Client: The target is bacterial TsaB, the dimerization subunit of the tRNA threonylcarbamoyltransferase complex.

Target sequence: MFEKNGESTVNLLAIDCSTTSGSVAVMKDDKLTFMSLLDIRITYSERLLPQIDFGLKQSKLQVSDLDLLVLANGPGSFTGLRIALATLKGFSIAHKIPILPVNTLFMLAQNVAGTSRAIMPILDAKMNEVYAALYSSDFQEIMAPQNAKPTEFLQKIDRPIVAVGNGLKKYENILQELKIDYQKPPLQQNFHNAVTLLQIALQQPELPKYDMEKIAVLEPFYLRRSQAEIVKENKEKEKL

Starting minibinder: MNEELKEVARFILKALDEEIEEIEKEIEEYKKGDDDGDSEDTIEYLKTDLSFLKREKKRAKRLLKKLEQ

This is the structural model for those sequences.
């Protein structure tokens, strides 16, 4: 747990729009004061800002009172990630508040902290692919975050796991065919939870410093390049 | 707070406009290309993204209008 200039407490805002849900969490004076989750289909632009405004007002905070903005920065929903980042950049630049980007797969893995099993966050990446990783029970990377075909990733699993994320529902048959020893977390541990982002921020050794240049170039973590980008790069390589 | 939310909503709209323009340019580039069925699949993927972004832009405009009342 980090401390700001000695005995002071911290005020945090965390958001996740990396999937079809949106989640907001607020911490005031080291206490969780607000959390929300809306999984009612895609309304990022219309729902995110009002949730933040409501959460800050109920917590008796203004944006200028925040010490850190925390973001699930991908992989995930292309549009959701961009809207979330644009929102937090707006607050960050206006009030000189640092942003802590967090890998979405790492966030999901942290939902099941306390297990003795390896942890496999797994997201449906469309086009019969997944975004997935494998972490040890103490969150060291066994298999790095990657975009892969389900069978290609899953056939490398060689130990008992807890599987978390929306990719399990879609590909559970493959885990069963490969005879993988897996557990599912209960519902309360199996959604994109902005409170987990607050917890990750508290685990940082010190408060990140505001850096305008770093924030200006901050982009979502895209594991899959767009199809157009892949084709363009291939054409450029063929010319060399 | 309300004025600040308006500024962030305008920033979101600007970011969405830039993404929409970029995807529209990519679609036009693929239409001029000499590729086969891969180009058609890429164009349809890009059109799906474009439709989604345009929906979000419409929603962001609706939010900004409410904040301006």
């Amino acid at each position: 747990m980090f401390e700001k200039n000695g005995e002071s407490t911290v005020n945090l805002l965390a958001i996740d729009c990396s999937t079809t849900s949106g989640s907001v969490a607020v911490m005031k004076d080291d206490k969780l004061t607000f959390m929300s989750l809306l999984d009612i289909r895609i309304t990022y632009s219309e729902r995110l800002l009002p949730q933040i405004d409501f959460g800050l007002k109920q917590s008796k905070l203004q944006v200028s009172d925040l010490d850190l903005l925390v973001l699930a920065n991908g992989p995930g929903s292309f549009t959701g990630l961009r809207i979330a980042l644009a929102t937090l950049k707006g607050f960050s630049i206006a009030h000189k508040i640092p942003i802590l980007p967090v890998n979405t797969l790492f966030m999901l893995a942290q939902n099941v902290a306390g297990t003795s099993r390896a942890i496999m966050p797994i997201l449906d990446a469309k086009m019969n692919e997944v975004y997935a990783a494998l972490y040890s029970s103490d969150f060291q990377e066994i298999m790095a975050p990657q975009n892969a075909k389900p069978t290609e990733f899953l056939q490398k699993i060689d130990r008992p796991i807890v599987a978390v994320g929306n990719g399990l529902k879609k590909y559970e048959n493959i885990l069963q065919e490969l005879k993988i020893d897996y557990q599912k977390p209960p519902l309360q541990q199996n959604f994109h939870n902005a409170v987990t982002l607050l917890q990750i921020a508290l685990q940082q050794p010190e408060l990140p410093k505001y850096d305008m240049e770093k924030i200006a170039v901050l982009e979502p973590f895209y594991l899959r390049r767009s199809q157009a980008e892949i084709v363009k790069e291939n054409k450029e390589k063929e010319k060399l | 707070m309300n004025e600040e939310l308006k500024e962030v909503a305008r920033f979101i709209l600007k970011a969405l406009d830039e993404e929409i323009e970029e995807i529209e340019k990519e679609i036009e580039e693929y239409k001029k290309g000499d590729d086969d069925g891969d180009s058609e699949d890429t164009i349809e993927y890009l059109k799906t993204d474009l439709s989604f972004l345009k929906r979000e832009k419409k929603r962001a405009k609706r939010l900004l209008k409410k904040l301006e009342q």

Consultant: All structures here, and all verdicts on whether a change helps binding, are computed rather than measured.

Client: The first step gives the binder tryptophan in place of Leu16, glutamine in place of Glu56 and methionine in place of Leu63. What happens?

Consultant: It ranks far worse than the start, with no reliable placement on the target. Leu16, in the binder's first helix, grazes target Ile83. In the second helix, Glu56 hydrogen-bonds to target Ser45, and Leu63 rests on target Leu49 and Pro50. Lost charge or added bulk could be responsible.

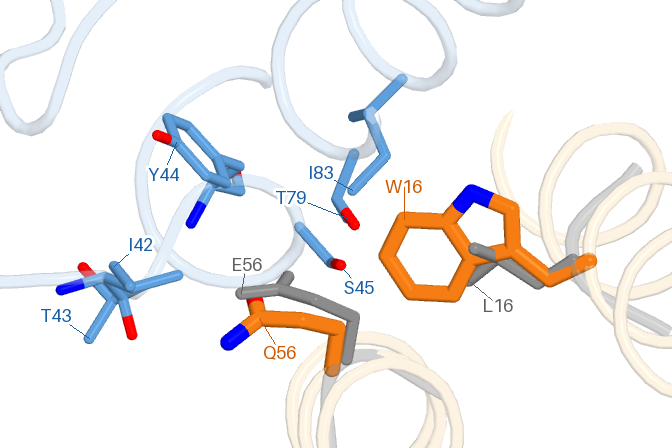
Gln56 and Trp16, overlaid on the earlier pose near target Ser45 and Ile83, with old side chains gray, new ones orange and target residues blue. In every panel, a dashed line is a polar contact in that particular model; a bond that most other predictions lack is treated as absent in the text.

Client: Isoleucine in place of Val8, phenylalanine in place of Leu16 and serine in place of Ala60?

Consultant: Predicted affinity is far lower, and the pose is uncertain. First-helix Val8 nestles among target Leu49, Thr87, Gly90 and Phe91, while Ala60 skims target Ser45. Every replacement is larger, so crowding is plausible.

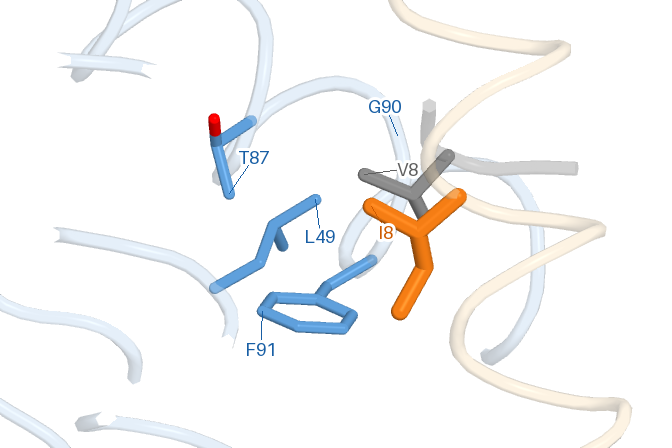
Isoleucine in place of Val8, beside target Leu49, Thr87, Gly90 and Phe91.

Client: Alanine in place of Asp35 and aspartate in place of Glu56?

Consultant: This ranks far worse and yields no dependable pose. Asp35, in the binder's loop, has no lasting target contact, so suspicion falls on position 56. Aspartate keeps the charge but may be too short to reach target Ser45.

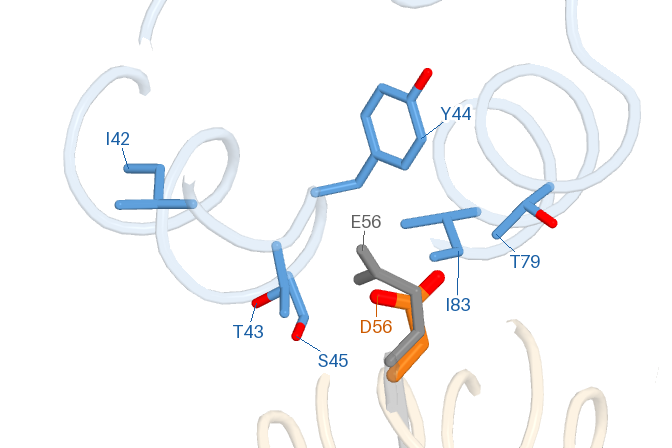
Aspartate in place of Glu56, near target Tyr44 and Ser45.

Client: Lysine in place of Leu5, threonine in place of Leu46 and lysine in place of Arg62?

Consultant: It ranks worse, with its placement unresolved. Leu5 lies against target Asp53, Arg62 forms a salt bridge with target Glu46, and Leu46 makes no consistent contact. Threonine might also weaken the second helix, but the causes cannot be separated.

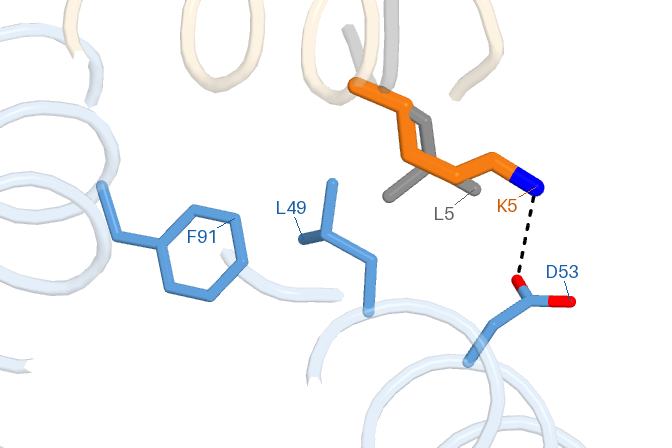
Lysine in place of Leu5, near target Leu49, Asp53 and Phe91.

Client: Leucine in place of Phe11, leucine in place of Gly33 and glutamate in place of Phe52?

Consultant: Predicted affinity is far higher, and this becomes the template, the design that later steps build on. Phe11 covers target Ala86, Lys89 and Gly90, whereas leucine only brushes that patch. Position 52 moves from target Thr79 to Ile42, and Leu33 makes no firm contact. Binder Glu4, Ile12 and Glu19 gain contacts, so shedding the rings may let the helices settle, though no single change can claim the credit.

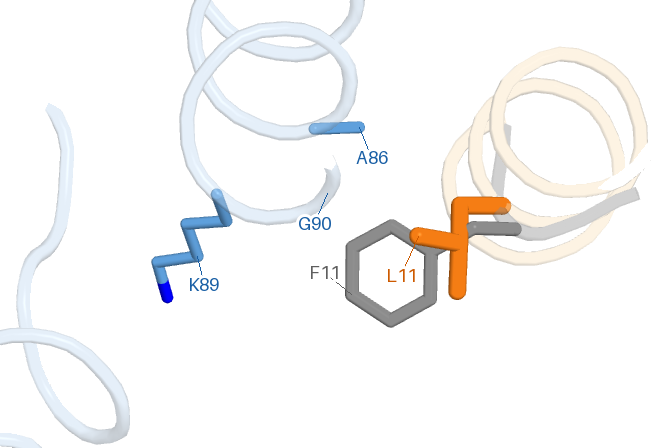
Leucine in place of Phe11, facing target Ala86, Lys89 and Gly90.

Client: Phenylalanine in place of Leu5 and valine in place of Thr42?

Consultant: That ranks better, and both changes carry forward. Where leucine meets only target Asp53, the ring also reaches Leu49, Ile52, Val63 and Phe91, a hydrophobic patch suited to an aromatic group. Second-helix Val42 loosens its contact with target Gln227, making Phe5 the likelier contributor.

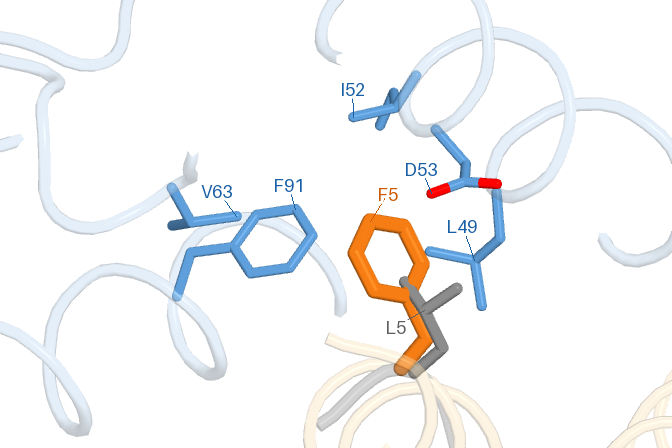
Phenylalanine in place of Leu5, among target Leu49, Ile52, Asp53, Val63 and Phe91.

Client: Tyrosine in place of Glu4 and aspartate in place of Val42?

Consultant: The variant ranks far worse and has no trustworthy pose. Glu4 lies along target Val63 and Phe91 and hydrogen-bonds to His95, an arrangement a bulky ring may disrupt. Aspartate, replacing a valine that skims target Gln227, could also destabilize the helix.

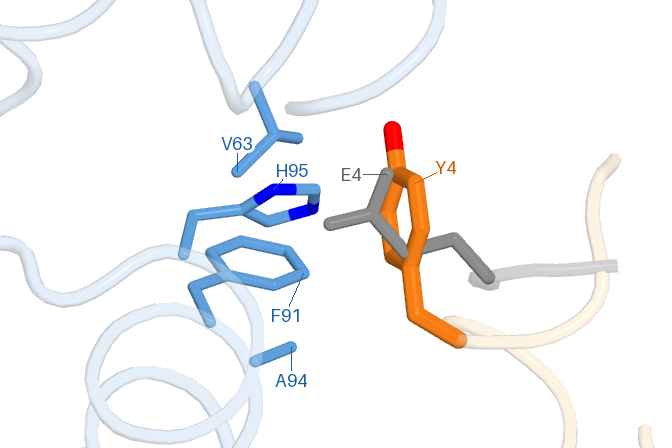
Tyrosine in place of Glu4, near target Val63, Phe91 and His95.

Client: Alanine in place of Gly37 and phenylalanine in place of Tyr45?

Consultant: Predicted affinity is essentially unchanged, so the template stays. Loop position 37 remains clear of the target. Either ring at second-helix position 45 leans on target Met127, with phenylalanine also reaching Gln227, so the hydroxyl seems dispensable.

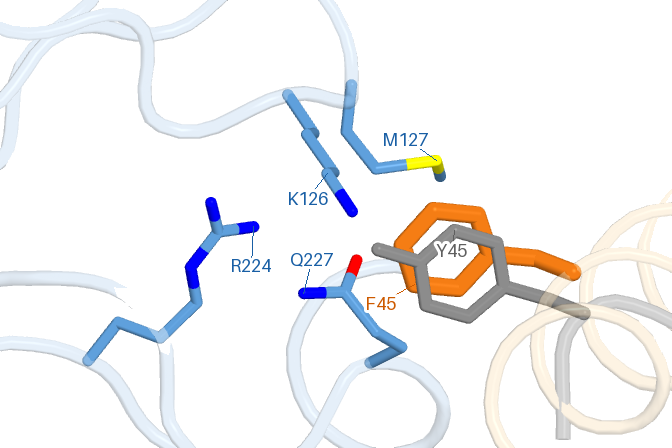
Phenylalanine in place of Tyr45, beside target Met127 and Gln227.

Client: Aspartate in place of Glu4, lysine in place of Glu56 and lysine in place of Arg59?

Consultant: Predicted affinity is far lower. Asp4 retains the bond to target His95 but loses Val63, and Lys59 keeps target Glu46 but loses Thr43. Lys56 forfeits the hydrogen bonds to target Tyr44 and Ser45, probably the main damage: backbone NH groups at a helix's start welcome a carboxylate, and lysine cannot accept their bonds.

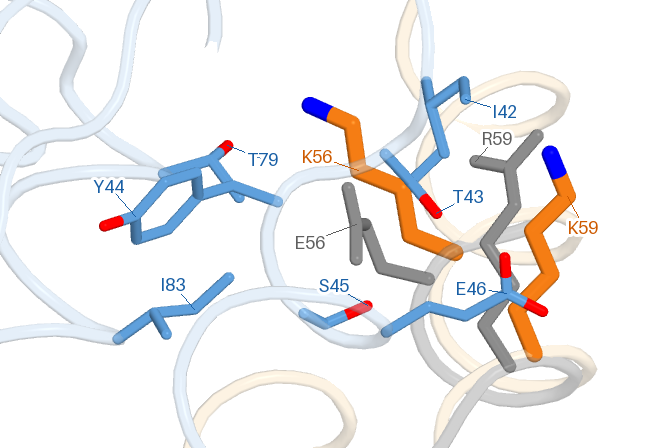
Lysines in place of Glu56 and Arg59, near target Thr43, Tyr44, Ser45 and Glu46.

Client: Phenylalanine in place of Glu4, phenylalanine in place of Val42 and tryptophan in place of Glu56?

Consultant: It ranks far worse, without a credible pose. Neither ring replacing a glutamate can reproduce its bonds, to target His95 from position 4 or to Tyr44 and Ser45 from position 56. Phe42 adds bulk near target Gln227, with unknown effect.

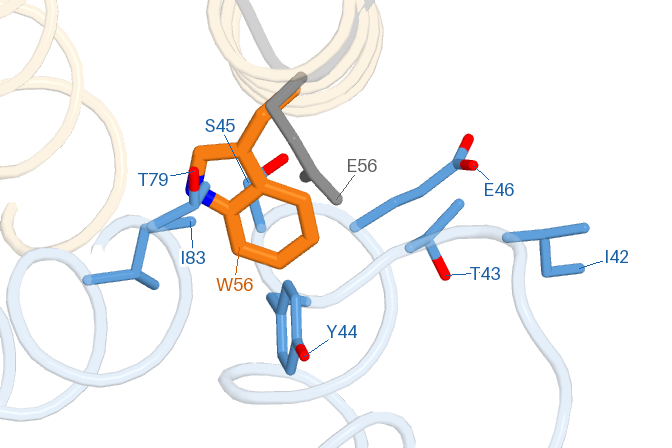
Tryptophan in place of Glu56, overlaid on the template's pose near target Tyr44 and Ser45.

Client: Lysine in place of Leu11 and asparagine in place of Ile12?

Consultant: Predicted affinity is lower. Lys11 gives up the light touch on target Ala86 and Gly90. Asn12 hydrogen-bonds to target Thr87 but abandons isoleucine's packing against Leu49 and Ile83, apparently a poor trade on this nonpolar surface.

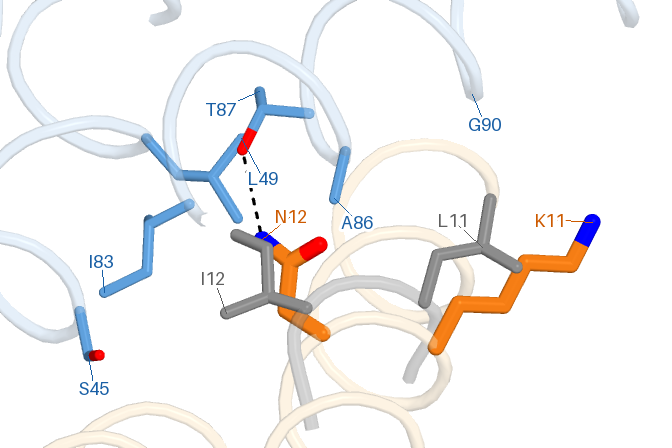
Asparagine in place of Ile12 and lysine in place of Leu11, near target Leu49, Ile83, Ala86 and Thr87.

Client: Glutamate in place of Asp41, phenylalanine in place of Tyr45 and serine in place of Leu53?

Consultant: This ranks better and becomes the template. In the second helix, Ser53 hydrogen-bonds to target Thr79, which leucine merely presses against, and nearby Glu56 gains contacts with target Ile42 and Thr43. Phe45 stays on target Met127, and Glu41 sits clear of the target. A smaller residue at 53 may allow a closer fit, and glutamate may steady the helix.

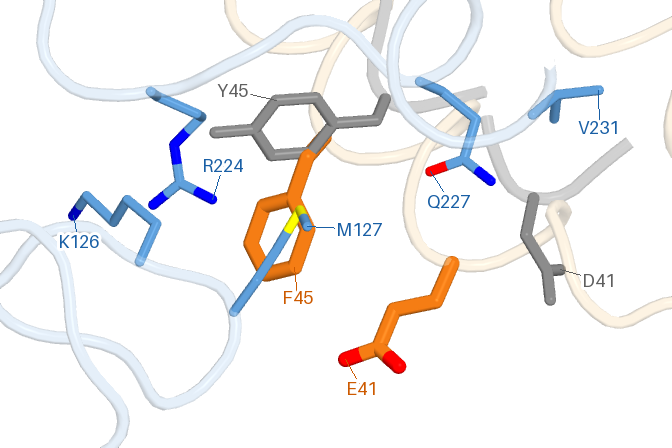
Phenylalanine in place of Tyr45 and glutamate in place of Asp41, with target Met127, Gln227 and Val231.

Client: Isoleucine in place of Ala9, isoleucine in place of Glu29 and leucine in place of Val42?

Consultant: The ranking holds level, and the template stands. Ile9 packs more fully against target Leu49, Ile29 against Ala228, and Leu42 against Met127 and Gln227. Binder Phe5 and Val8 lose some contacts, however, which may cancel the gains.

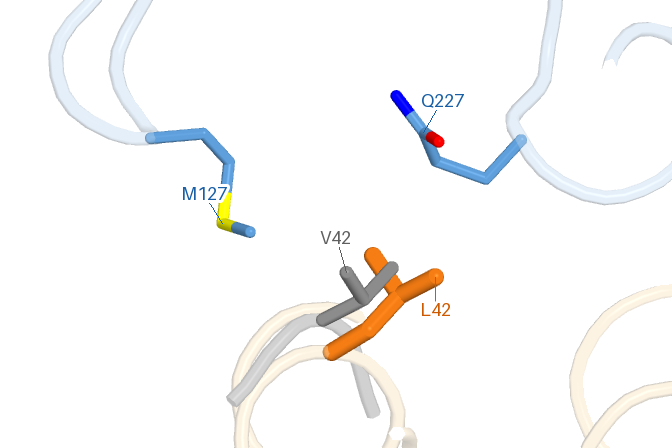
Leucine in place of Val42, beside target Met127 and Gln227.

Client: Glutamate in place of Phe5 and threonine in place of Ile12?

Consultant: Predicted affinity is far lower. Glu5 only grazes target Leu49, vacating the ring's hydrophobic patch and bringing negative charge near target Asp53. Thr12 loses the firm packing on target Leu49 and Ile83. Both changes strip nonpolar surface from the first helix, the likely cause.

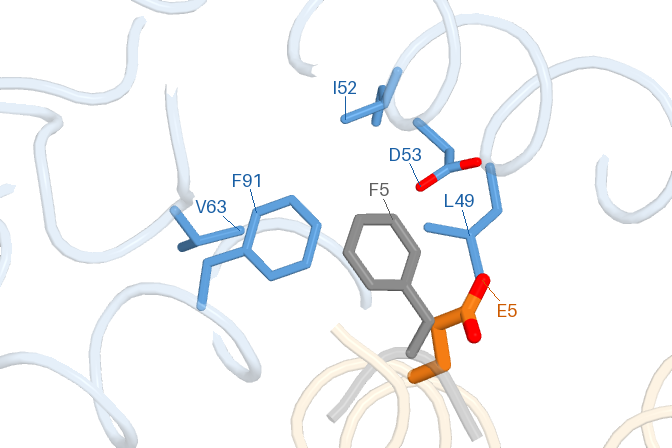
Glutamate in place of Phe5, near target Leu49, Ile52, Asp53, Val63 and Phe91.

Client: Proline in place of Asp35, alanine in place of Ser51 and alanine in place of Arg59?

Consultant: It ranks about the same, so nothing is adopted. Pro35 brushes target Lys235, and position 51 stays out of contact. Ala59 still meets target Thr43 and Glu46 without arginine's salt bridge, suggesting that bridge is expendable.

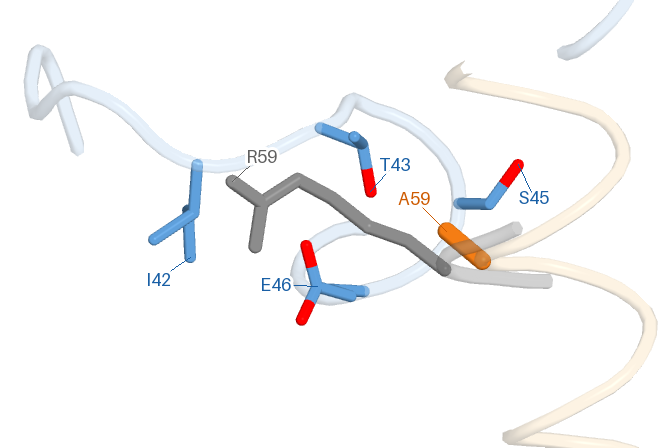
Alanine in place of Arg59, near target Thr43 and Glu46.

Client: Lysine in place of Asp38 and glutamine in place of Lys54?

Consultant: Predicted affinity holds steady, as does the template. Neither binder position engages the target before or after, which probably explains the tolerance. Binder Tyr30 and Leu33 lose contacts with target Gln227 and Val231 at no evident cost.

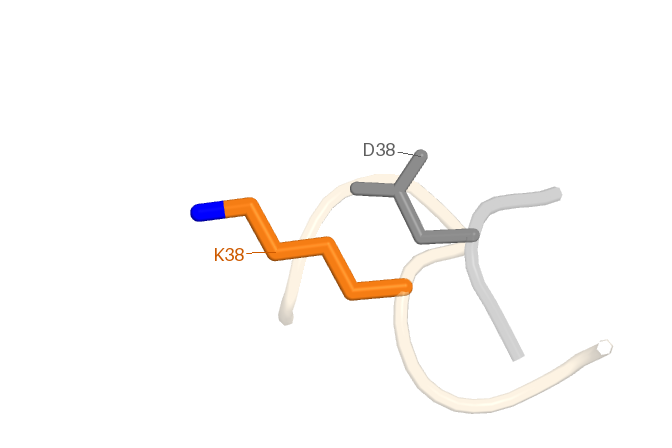
Lysine in place of Asp38, with no target residue close enough to draw.

Client: Alanine in place of Glu28, valine in place of Ser53 and alanine in place of Arg59?

Consultant: This ties with the template, which stays. Position 28 is off the interface. Val53 drops the hydrogen bond to target Thr79, and Ala59 again drops the bridge to target Glu46. Neither bond looks essential, although a new salt bridge from binder Asp38 to target Lys235 may compensate.

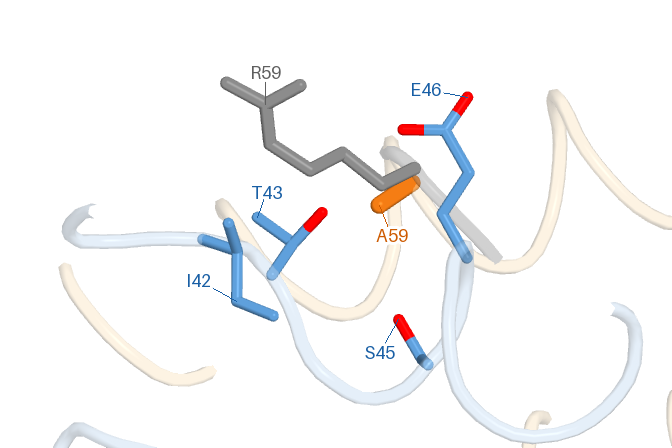
Alanine in place of Arg59, with target Ile42, Thr43, Ser45 and Glu46.

Client: Valine in place of Leu11, lysine in place of Leu16 and arginine in place of Ala60?

Consultant: It ranks far worse, and no convincing pose emerges. Leu11 skims target Ala86 and Gly90, Leu16 rests on target Ile83, and Ala60's backbone hydrogen-bonds to target Ser45. Long, charged side chains may not fit the latter two sites.

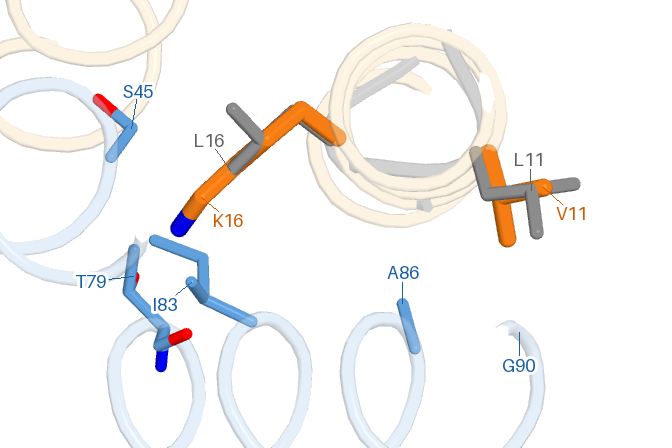
Lysine in place of Leu16 and valine in place of Leu11, overlaid on the template's pose near target Ile83, Ala86 and Gly90.

Client: Which design is best overall?

Consultant: The template from the twelfth step, which ranks far better than the start and has a confidently predicted interface. It carries Phe5, Leu11, Leu33, Glu41, Val42, Phe45, Glu52 and Ser53.

Final sequence: MNEEFKEVARLILKALDEEIEEIEKEIEEYKKLDDDGDSEEVIEFLKTDLSESKREKKRAKRLLKKLEQ

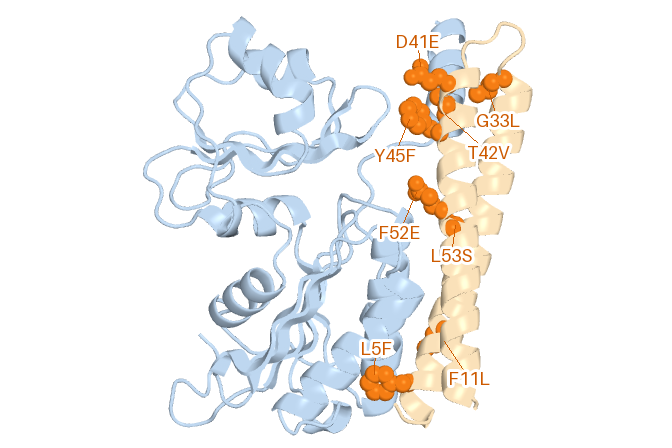
The final complex, with the target pale blue, the binder pale orange and side chains that differ from the start as orange spheres.

Client: What does this target want from a binder?

Consultant: The predictions favor a hydrophobic first-helix face: an aromatic ring at 5, compact Val8, and aliphatic Ile12 and Leu16, covering target Leu49, Ile52, Ile83 and Phe91. They also favor Glu56, bonded to target Tyr44 and Ser45, and Glu4 beside target His95. Every variant replacing either glutamate ranks far worse, though always with other changes present.

The gains come with leucine at 11, glutamate at 52 and a small residue at 53, while the binder's loop and position 59 appear more permissive. The predictions argue against polar residues at 5 and 12, extra bulk at 4, 8, 16 and 60, and altering the length or charge of Glu56.